# Interface mutations in a nanobody against a ParE-like toxin

The target was a ParE-like toxin domain-containing protein from Vibrionaceae. Its modelled binding site combined a largely hydrophobic strand surface with a neighbouring basic helix and adjoining loops.

Target sequence: MGKHLSIKIGNLPRTFKKSLSGMPPEIAKKARNITQQIASGTPTGEFEAKRLTINRKVLSFKIGSRYRMLMAETPNGIEPWMCCSHEDYNKIYMRISTS

Starting nanobody: QVQLVETGGGLVQPGGSLRLSCTASGFTFFFYGMNWVRQAPGKGLEWLSGIESNDDDTYYADSVKGRFTISRDNAKNTLYLQMNSLQPDDTAVYFCAKNAFVADSEPGDLSGLAYWGQGTQVTVSS

Predicted complex (target, then binder):
């Protein structure tokens, strides 16, 4: 869990930013804040990140009670993937496979 | 090691159809946006289509909109391109290409692509 964010904070991936625009503003703000802190060196464990049992390369962060942010662990480090509602998370969880 | 292997190319008459496949290995397929790019004889690379790491978002170059359809099957680690209404100007080598970073899919930006297949030849002639 001590891996660093592999991208610069000013260059968040386009698709990740798009997922934030679909969230309530307070949720998007919290997700950006967590991402910025991780990019600055804060360990993911300080945000209680959990690896998914169905795919240990996916890290999940609770954002309030109804939202999650997902990050991917790759050979390059930890990369932001998406922010989603609890309902969307359940659909995504069903699609995630171990490879 | 990342591997991308394109199949499905061949000779087809004008107005015909082909379906290309790209089988991926060596990385977590569903994390990445995927793309199709072609190179016609004597020409540079032309980005054709991309699909984001979520399957709902697709993009197309104007030259292929309405004729080509990109899709993916994450369970099979496979990317597809359905090509309809093919014309002689579609003759090219077709490559699949992986985005360098998770969730990074700037449509039409070849500089964001990290790994390429060897390509499959599509020839459209009467």
């Amino acid at each position: 869990m001590g891996k660093h964010l592999s991208i610069k904070i000013g260059n968040l991936p386009r698709t990740f930013k798009k997922s934030l625009s679909g969230m309530p503003p307070e949720i998007a703000k919290k997700a950006r804040n967590i991402t910025q802190q991780i990019a600055s060196g804060t360990p993911t464990g300080e945000f209680e990140a959990k690896r998914l049992t169905i795919n240990r390369k996916v890290l999940s962060f609770k954002i309030g009670s109804r939202y999650r942010m997902l990050m991917a662990e790759t050979p390059n480090g930890i990369e932001p993937w998406m922010c989603c509602s609890h309902e969307d998370y359940n659909k995504i969880y069903m699609r995630i496979s171990t490879s | 090691q990342v591997q991308l292997v394109e199949t499905g190319g061949g000779l087809v008459q004008p107005g015909g159809s082909l379906r290309l496949s790209c089988t991926a290995s060596g990385f977590t397929f569903f994390f990445y946006g995927m793309n199709w790019v072609r190179q016609a004889p004597g020409k540079g690379l032309e980005w054709l289509s991309g699909i984001e790491s979520n399957d709902d978002d697709t993009y197309y170059a104007d030259s292929v909109k309405g004729r080509f359809t990109i899709s993916r099957d994450n369970a099979k680690n496979t990317l597809y391109l359905q090509m309809n209404s093919l014309q002689p100007d579609d003759t090219a080598v077709y490559f699949c290409a992986k985005n360098a970073f998770v969730a990074d899919s700037e449509p039409g930006d070849l500089s964001g692509l990290a790994y390429w297949g060897q390509g499959t030849q599509v020839t459209v002639s009467s």

All structures and binding effects described here were computed, not measured. Residues are numbered sequentially along each chain, rather than by an antibody scheme. Each mutant was compared with the parent sequence, the best design at that point, and mutations were carried forward only where stated.

## 1. Y32W

Tyr32 in CDR1 grazed target Thr74 and Glu79. In the prediction, Y32W seemed to hurt binding severely. No reliable complex emerged, possibly because the indole lacked room.

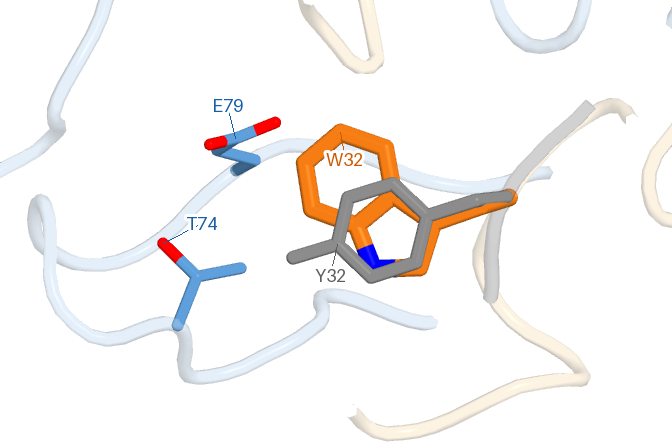
Y32W beside target Thr74 and Glu79, with the old side chain gray, the new one orange and target residues blue. Dashes in these pictures mark polar contacts in a single prediction; the discussion ignores those that don't recur across predictions.

## 2. D57Y

Asp57 in CDR2 formed a salt bridge with target Lys18. According to the prediction, D57Y made the binder far worse at holding the target. The mutant could not be placed reliably, and lost charge pairing was a plausible cause.

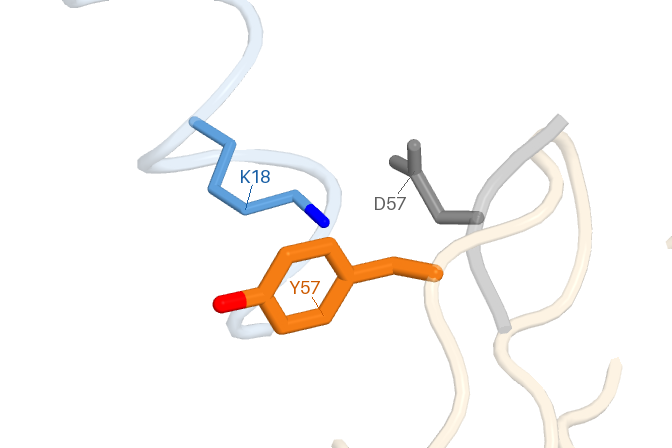
D57Y beside target Lys18.

## 3. Y32G

Y32G removed the ring that skimmed target Thr74 and Glu79. Affinity was expected to fall sharply, and the binding geometry was uncertain. Since both enlargement and removal were costly, tyrosine may have supported the binder's own loops.

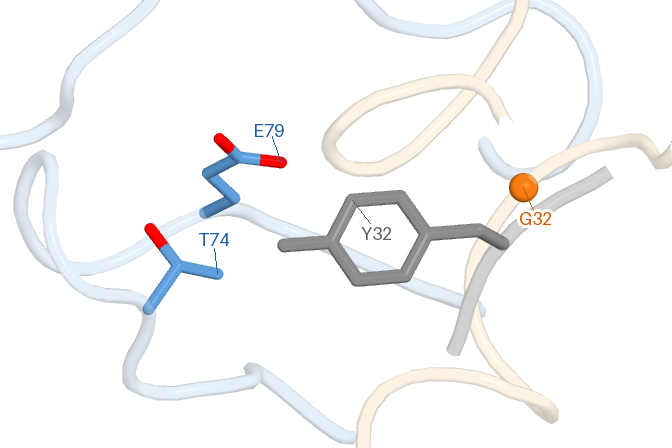
Y32G beside target Thr74 and Glu79.

## 4. S53N/Y59I

In CDR2, Ser53 hydrogen-bonded to target Trp81, and Tyr59 to target Arg14 and Lys18. S53N/Y59I yielded a much looser predicted binder, with no dependable orientation. Isoleucine lacks the hydroxyl and asparagine needs more space than serine, but their effects could not be separated.

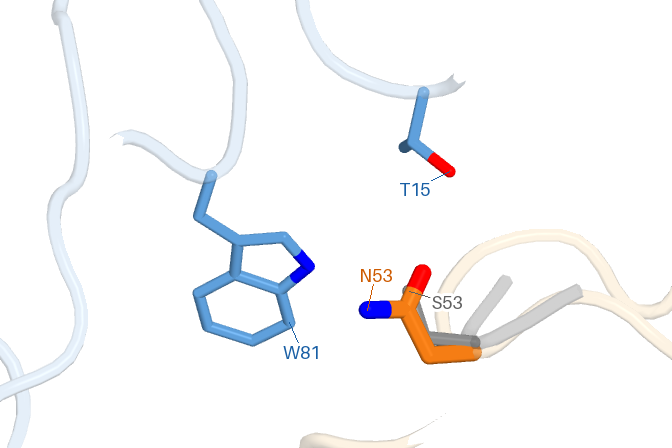
S53N beside target Thr15 and Trp81.

## 5. F31N/E106L

Phe31 in CDR1 lay against target Lys57, Val58, Ala72 and Trp81, while Glu106 in CDR3 paired with target Arg14. F31N/E106L appeared to damage modelled binding badly. No trustworthy complex resulted, and either lost hydrophobic packing or the change beside the arginine could have contributed.

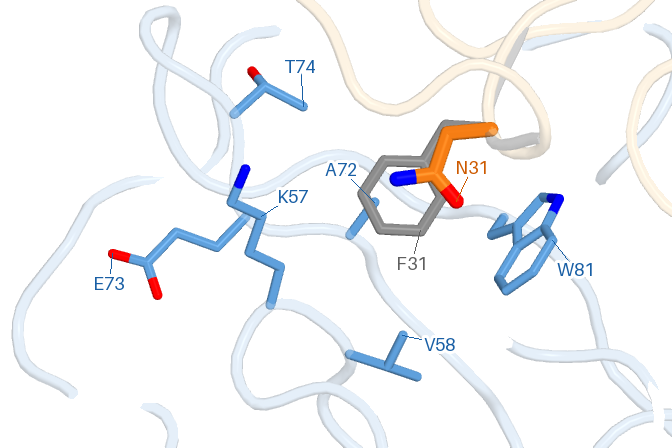
F31N, overlaid on the earlier design's pose, near target Lys57, Val58, Ala72 and Trp81.

## 6. F31R

F31R changed only the ring covering target Val58, Ala72 and Trp81. The binder was predicted to hold the target far less well. Its placement was unresolved, but a positive charge probably suited neither this nonpolar patch nor the adjacent target Lys57.

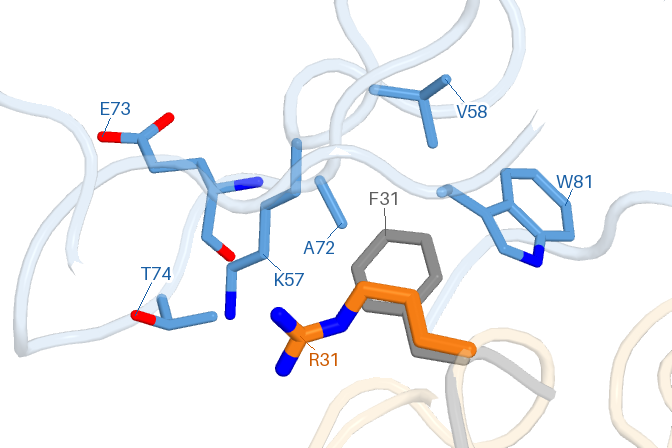
F31R near target Lys57, Val58, Ala72 and Trp81.

## 7. A103Y

Ala103 in CDR3 rested against target Thr15 and Trp81, with backbone hydrogen bonds to the former. With A103Y, computed affinity dropped steeply. No credible arrangement was found, suggesting that so close a backbone approach left no space for a ring.

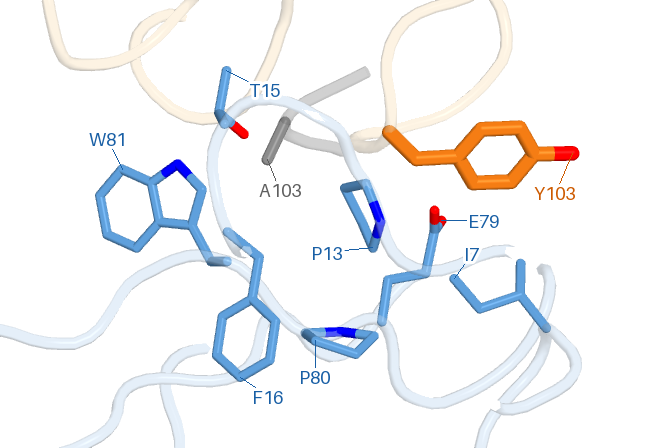
A103Y near target Thr15, Phe16 and Trp81.

## 8. N54L

Asn54 in CDR2 had no persistent contact with the target. N54L yielded a much tighter predicted binder and entered the parent sequence. Leucine nestled against target Trp81, Arg95 and Ile96, and its backbone hydrogen-bonded to that arginine. Burial of previously unused nonpolar surface probably explained the gain.

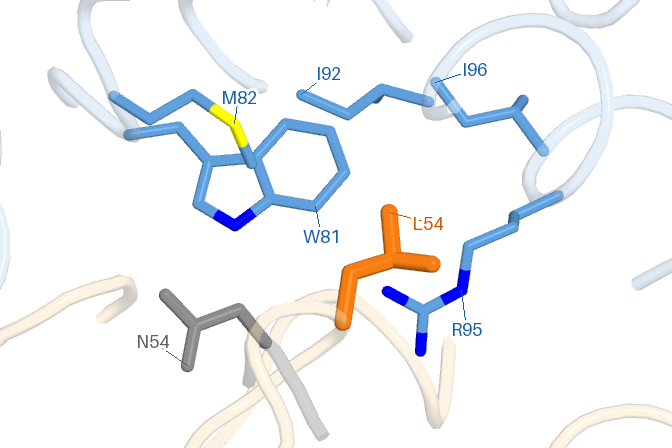
N54L near target Trp81, Ile92, Arg95 and Ile96.

## 9. L54D

L54D replaced the leucine now covering target Trp81, Arg95 and Ile96. It seemed to hurt predicted binding greatly, leaving no well-defined complex. Despite the nearby arginine, this position apparently preferred a hydrophobic side chain to either aspartate or asparagine.

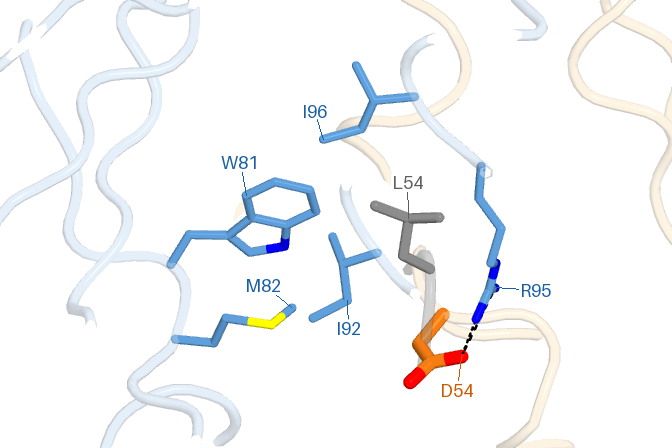
L54D near target Trp81, Ile92, Arg95 and Ile96.

## 10. E106N

Glu106 lay along target Arg14 and formed a salt bridge with it. According to the prediction, E106N improved the binder's hold, and it was retained. Asparagine only brushed the arginine. Binder Glu52 exchanged a salt bridge with target Lys18 for a hydrogen bond to target Thr15, and binder Phe101 gained contact with target Glu79, while binder Tyr59 and Ala103 lost hydrogen bonds. These mixed changes did not clearly explain the improvement.

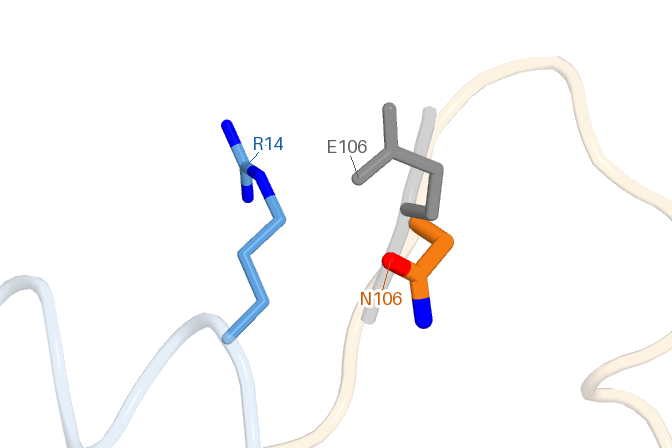
E106N beside target Arg14.

## 11. N99D

Asn99 in CDR3 made no lasting target contact. With N99D, affinity was expected to decrease greatly. Both Asp99 and binder Glu52 gained salt bridges to target Arg14, but hydrogen bonds from binder Ala103 to that residue's backbone and from Glu52 to target Thr15 disappeared. The added charge may have disturbed the loop or been costly to bury.

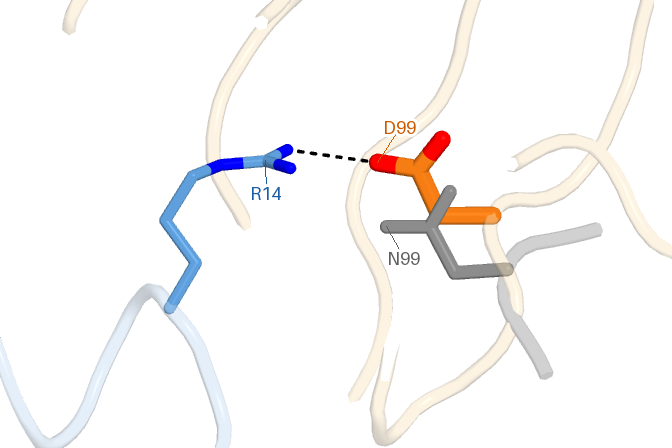
N99D beside target Arg14.

## 12. N99E/F101Y

Asn99 lacked a steady partner, whereas its CDR3 neighbour Phe101 touched target Ile7 and Glu79. N99E/F101Y yielded a far looser modelled binder of uncertain orientation. An acid at position 99 may again have been harmful, although the tyrosine could not be excluded as a cause.

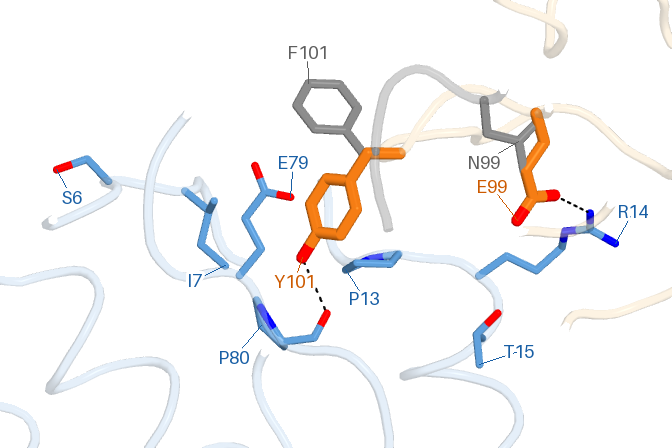
N99E/F101Y near target Ile7, Arg14 and Glu79.

## 13. D56G/F101H

Asp56 in CDR2 just reached target Arg95, and Phe101 contacted target Ile7 and Glu79. D56G/F101H seemed to help predicted binding, and both mutations were kept. Gly56 had no stable target contact, while His101 stayed against target Ile7. Binder Glu52 regained its salt bridge to target Lys18, and binder Tyr59 bonded to target Arg14 and Lys18, although other contacts, including binder Thr28 with target Lys57, lapsed. Glycine may have let CDR2 settle, but neither mutation was tested alone.

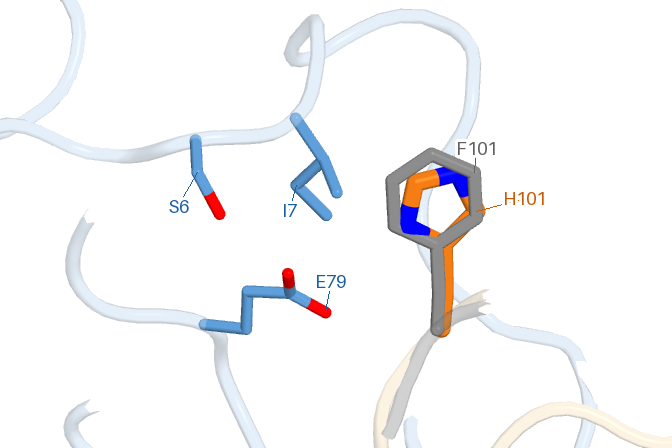
F101H near target Ser6, Ile7 and Glu79.

## 14. D104V

Asp104 in CDR3 sat against target Pro13 and hydrogen-bonded to the backbone of target Arg14. D104V was predicted to weaken the binder's hold greatly. Valine only grazed target Arg14 and Thr15, and the flanking binder residues Ala103 and Ser105 lost hydrogen bonds to the helix. Aspartate probably anchored this stretch through a bond that valine's side chain cannot make.

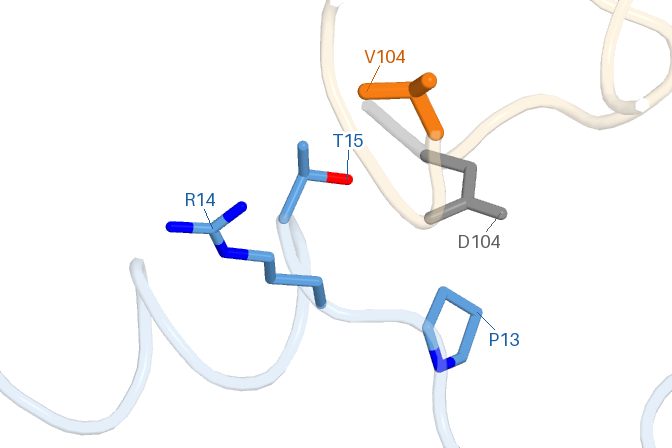
D104V near target Pro13, Arg14 and Thr15.

## 15. Y59K

Tyr59 hydrogen-bonded to target Arg14 and Lys18. With Y59K, expected affinity stayed about the same, and the parent sequence was unchanged. Lysine lay near the like-charged target Lys18, while target Thr15 gained a hydrogen bond from binder Ala103 and lost one from binder Ser105. The contacts did not explain this tolerance, but the tyrosine appeared dispensable here.

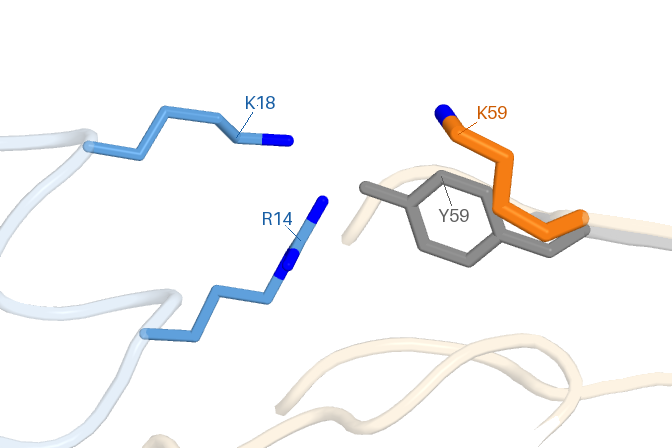
Y59K beside target Arg14 and Lys18.

## 16. L54I/D55N

In CDR2, Leu54 covered target Trp81, Ile92, Arg95 and Ile96, and Asp55 formed a salt bridge with that arginine. L54I/D55N yielded a much looser predicted binder. Isoleucine traded target Ile96 for Met82, Asn55 merely brushed target Thr15, and several CDR3 hydrogen bonds vanished as others formed. The lost salt bridge, the altered branching or both may have been responsible.

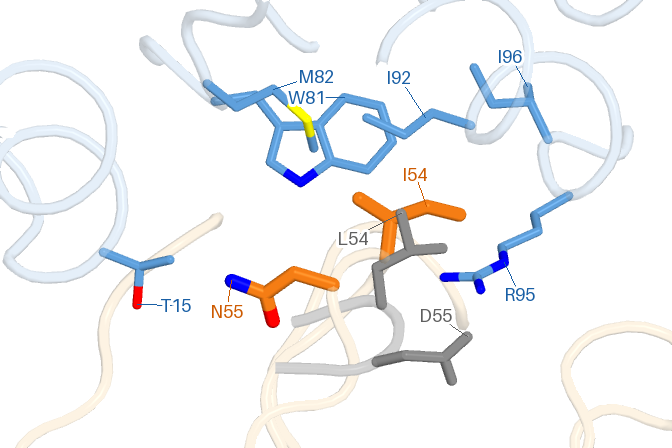
L54I/D55N near target Thr15, Trp81, Met82, Arg95 and Ile96.

## 17. D104Y

D104Y replaced the aspartate engaging target Pro13 and the Arg14 backbone. It seemed to hurt modelled binding. Tyrosine kept the proline contact but bonded instead to the backbone of target Asn11, and binder Ala103 lost its hold on target Phe16. Partial replacement of the aspartate's interactions may explain why tyrosine cost less than valine.

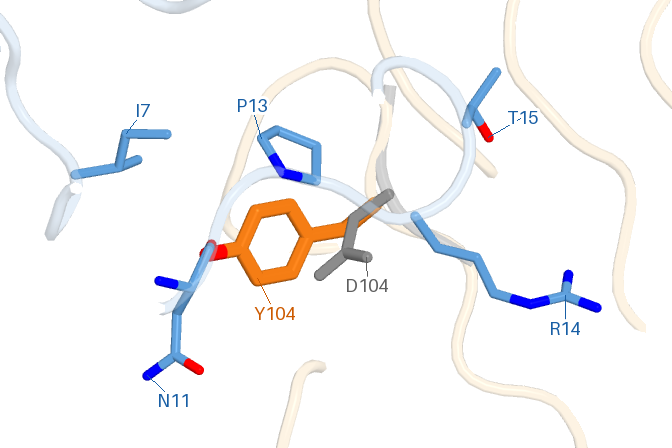
D104Y near target Asn11, Pro13 and Arg14.

## 18. D57L

Asp57 still paired with target Lys18. According to the prediction, D57L made the binder worse at holding the target. Leucine scarcely reached the lysine. Together with D57Y, this suggested that the position needed negative charge more than bulk.

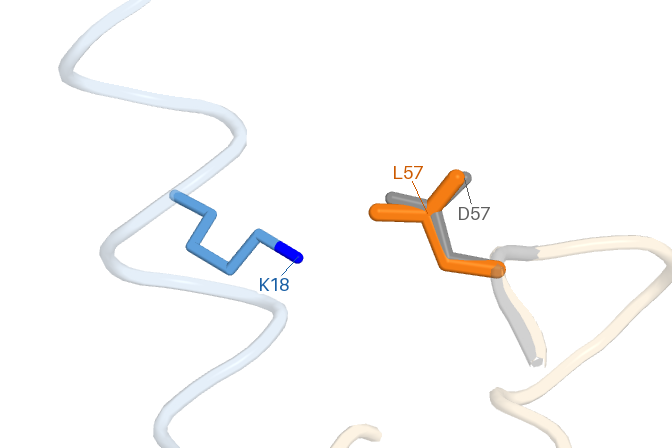
D57L beside target Lys18.

## 19. F31T

Phe31 still spanned target Lys57, Val58, Ala72 and Trp81. With F31T, affinity was expected to decrease. Threonine reached only the last two, although binder Phe30 took up contact with target Val58. As with asparagine and arginine, a polar replacement probably could not match the ring's broad nonpolar face.

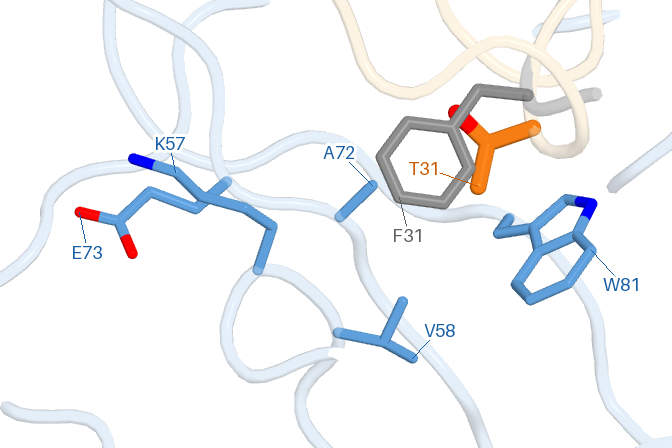
F31T near target Lys57, Val58, Ala72 and Trp81.

## The resulting design and the target's preferences

The best design carried N54L/D56G/F101H/E106N. It was predicted to bind far better than the starting nanobody, through a confidently modelled interface.

Final sequence: QVQLVETGGGLVQPGGSLRLSCTASGFTFFFYGMNWVRQAPGKGLEWLSGIESLDGDTYYADSVKGRFTISRDNAKNTLYLQMNSLQPDDTAVYFCAKNAHVADSNPGDLSGLAYWGQGTQVTVSS

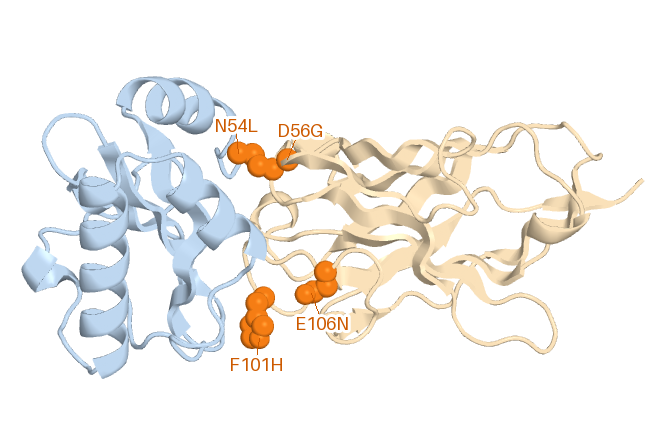
The final complex, with the target pale blue, the binder pale orange and side chains differing from the start as orange spheres.

The predictions favored hydrophobic coverage around target Trp81, especially by phenylalanine at binder position 31 and leucine at 54. Binder Phe30 and Val102 shared this surface but were never varied. Along the target's basic helix, the predictions favored a small residue at binder position 103 for backbone pairing, aspartate at 104 to bond with the Arg14 backbone, and aspartate at 57 opposite Lys18. Binder Ser53 and Asp55 also made polar contacts, though neither was changed alone. Asparagine was preferred to glutamate at binder position 106, Gly56 and His101 were favored as a pair, and position 59 tolerated lysine.

Within the binder, the predictions disfavored polar residues at 31 and 54, tryptophan or glycine at 32, bulk at 103, loss of the aspartates at 57 and 104, and an acid at 99, even when it added a salt bridge.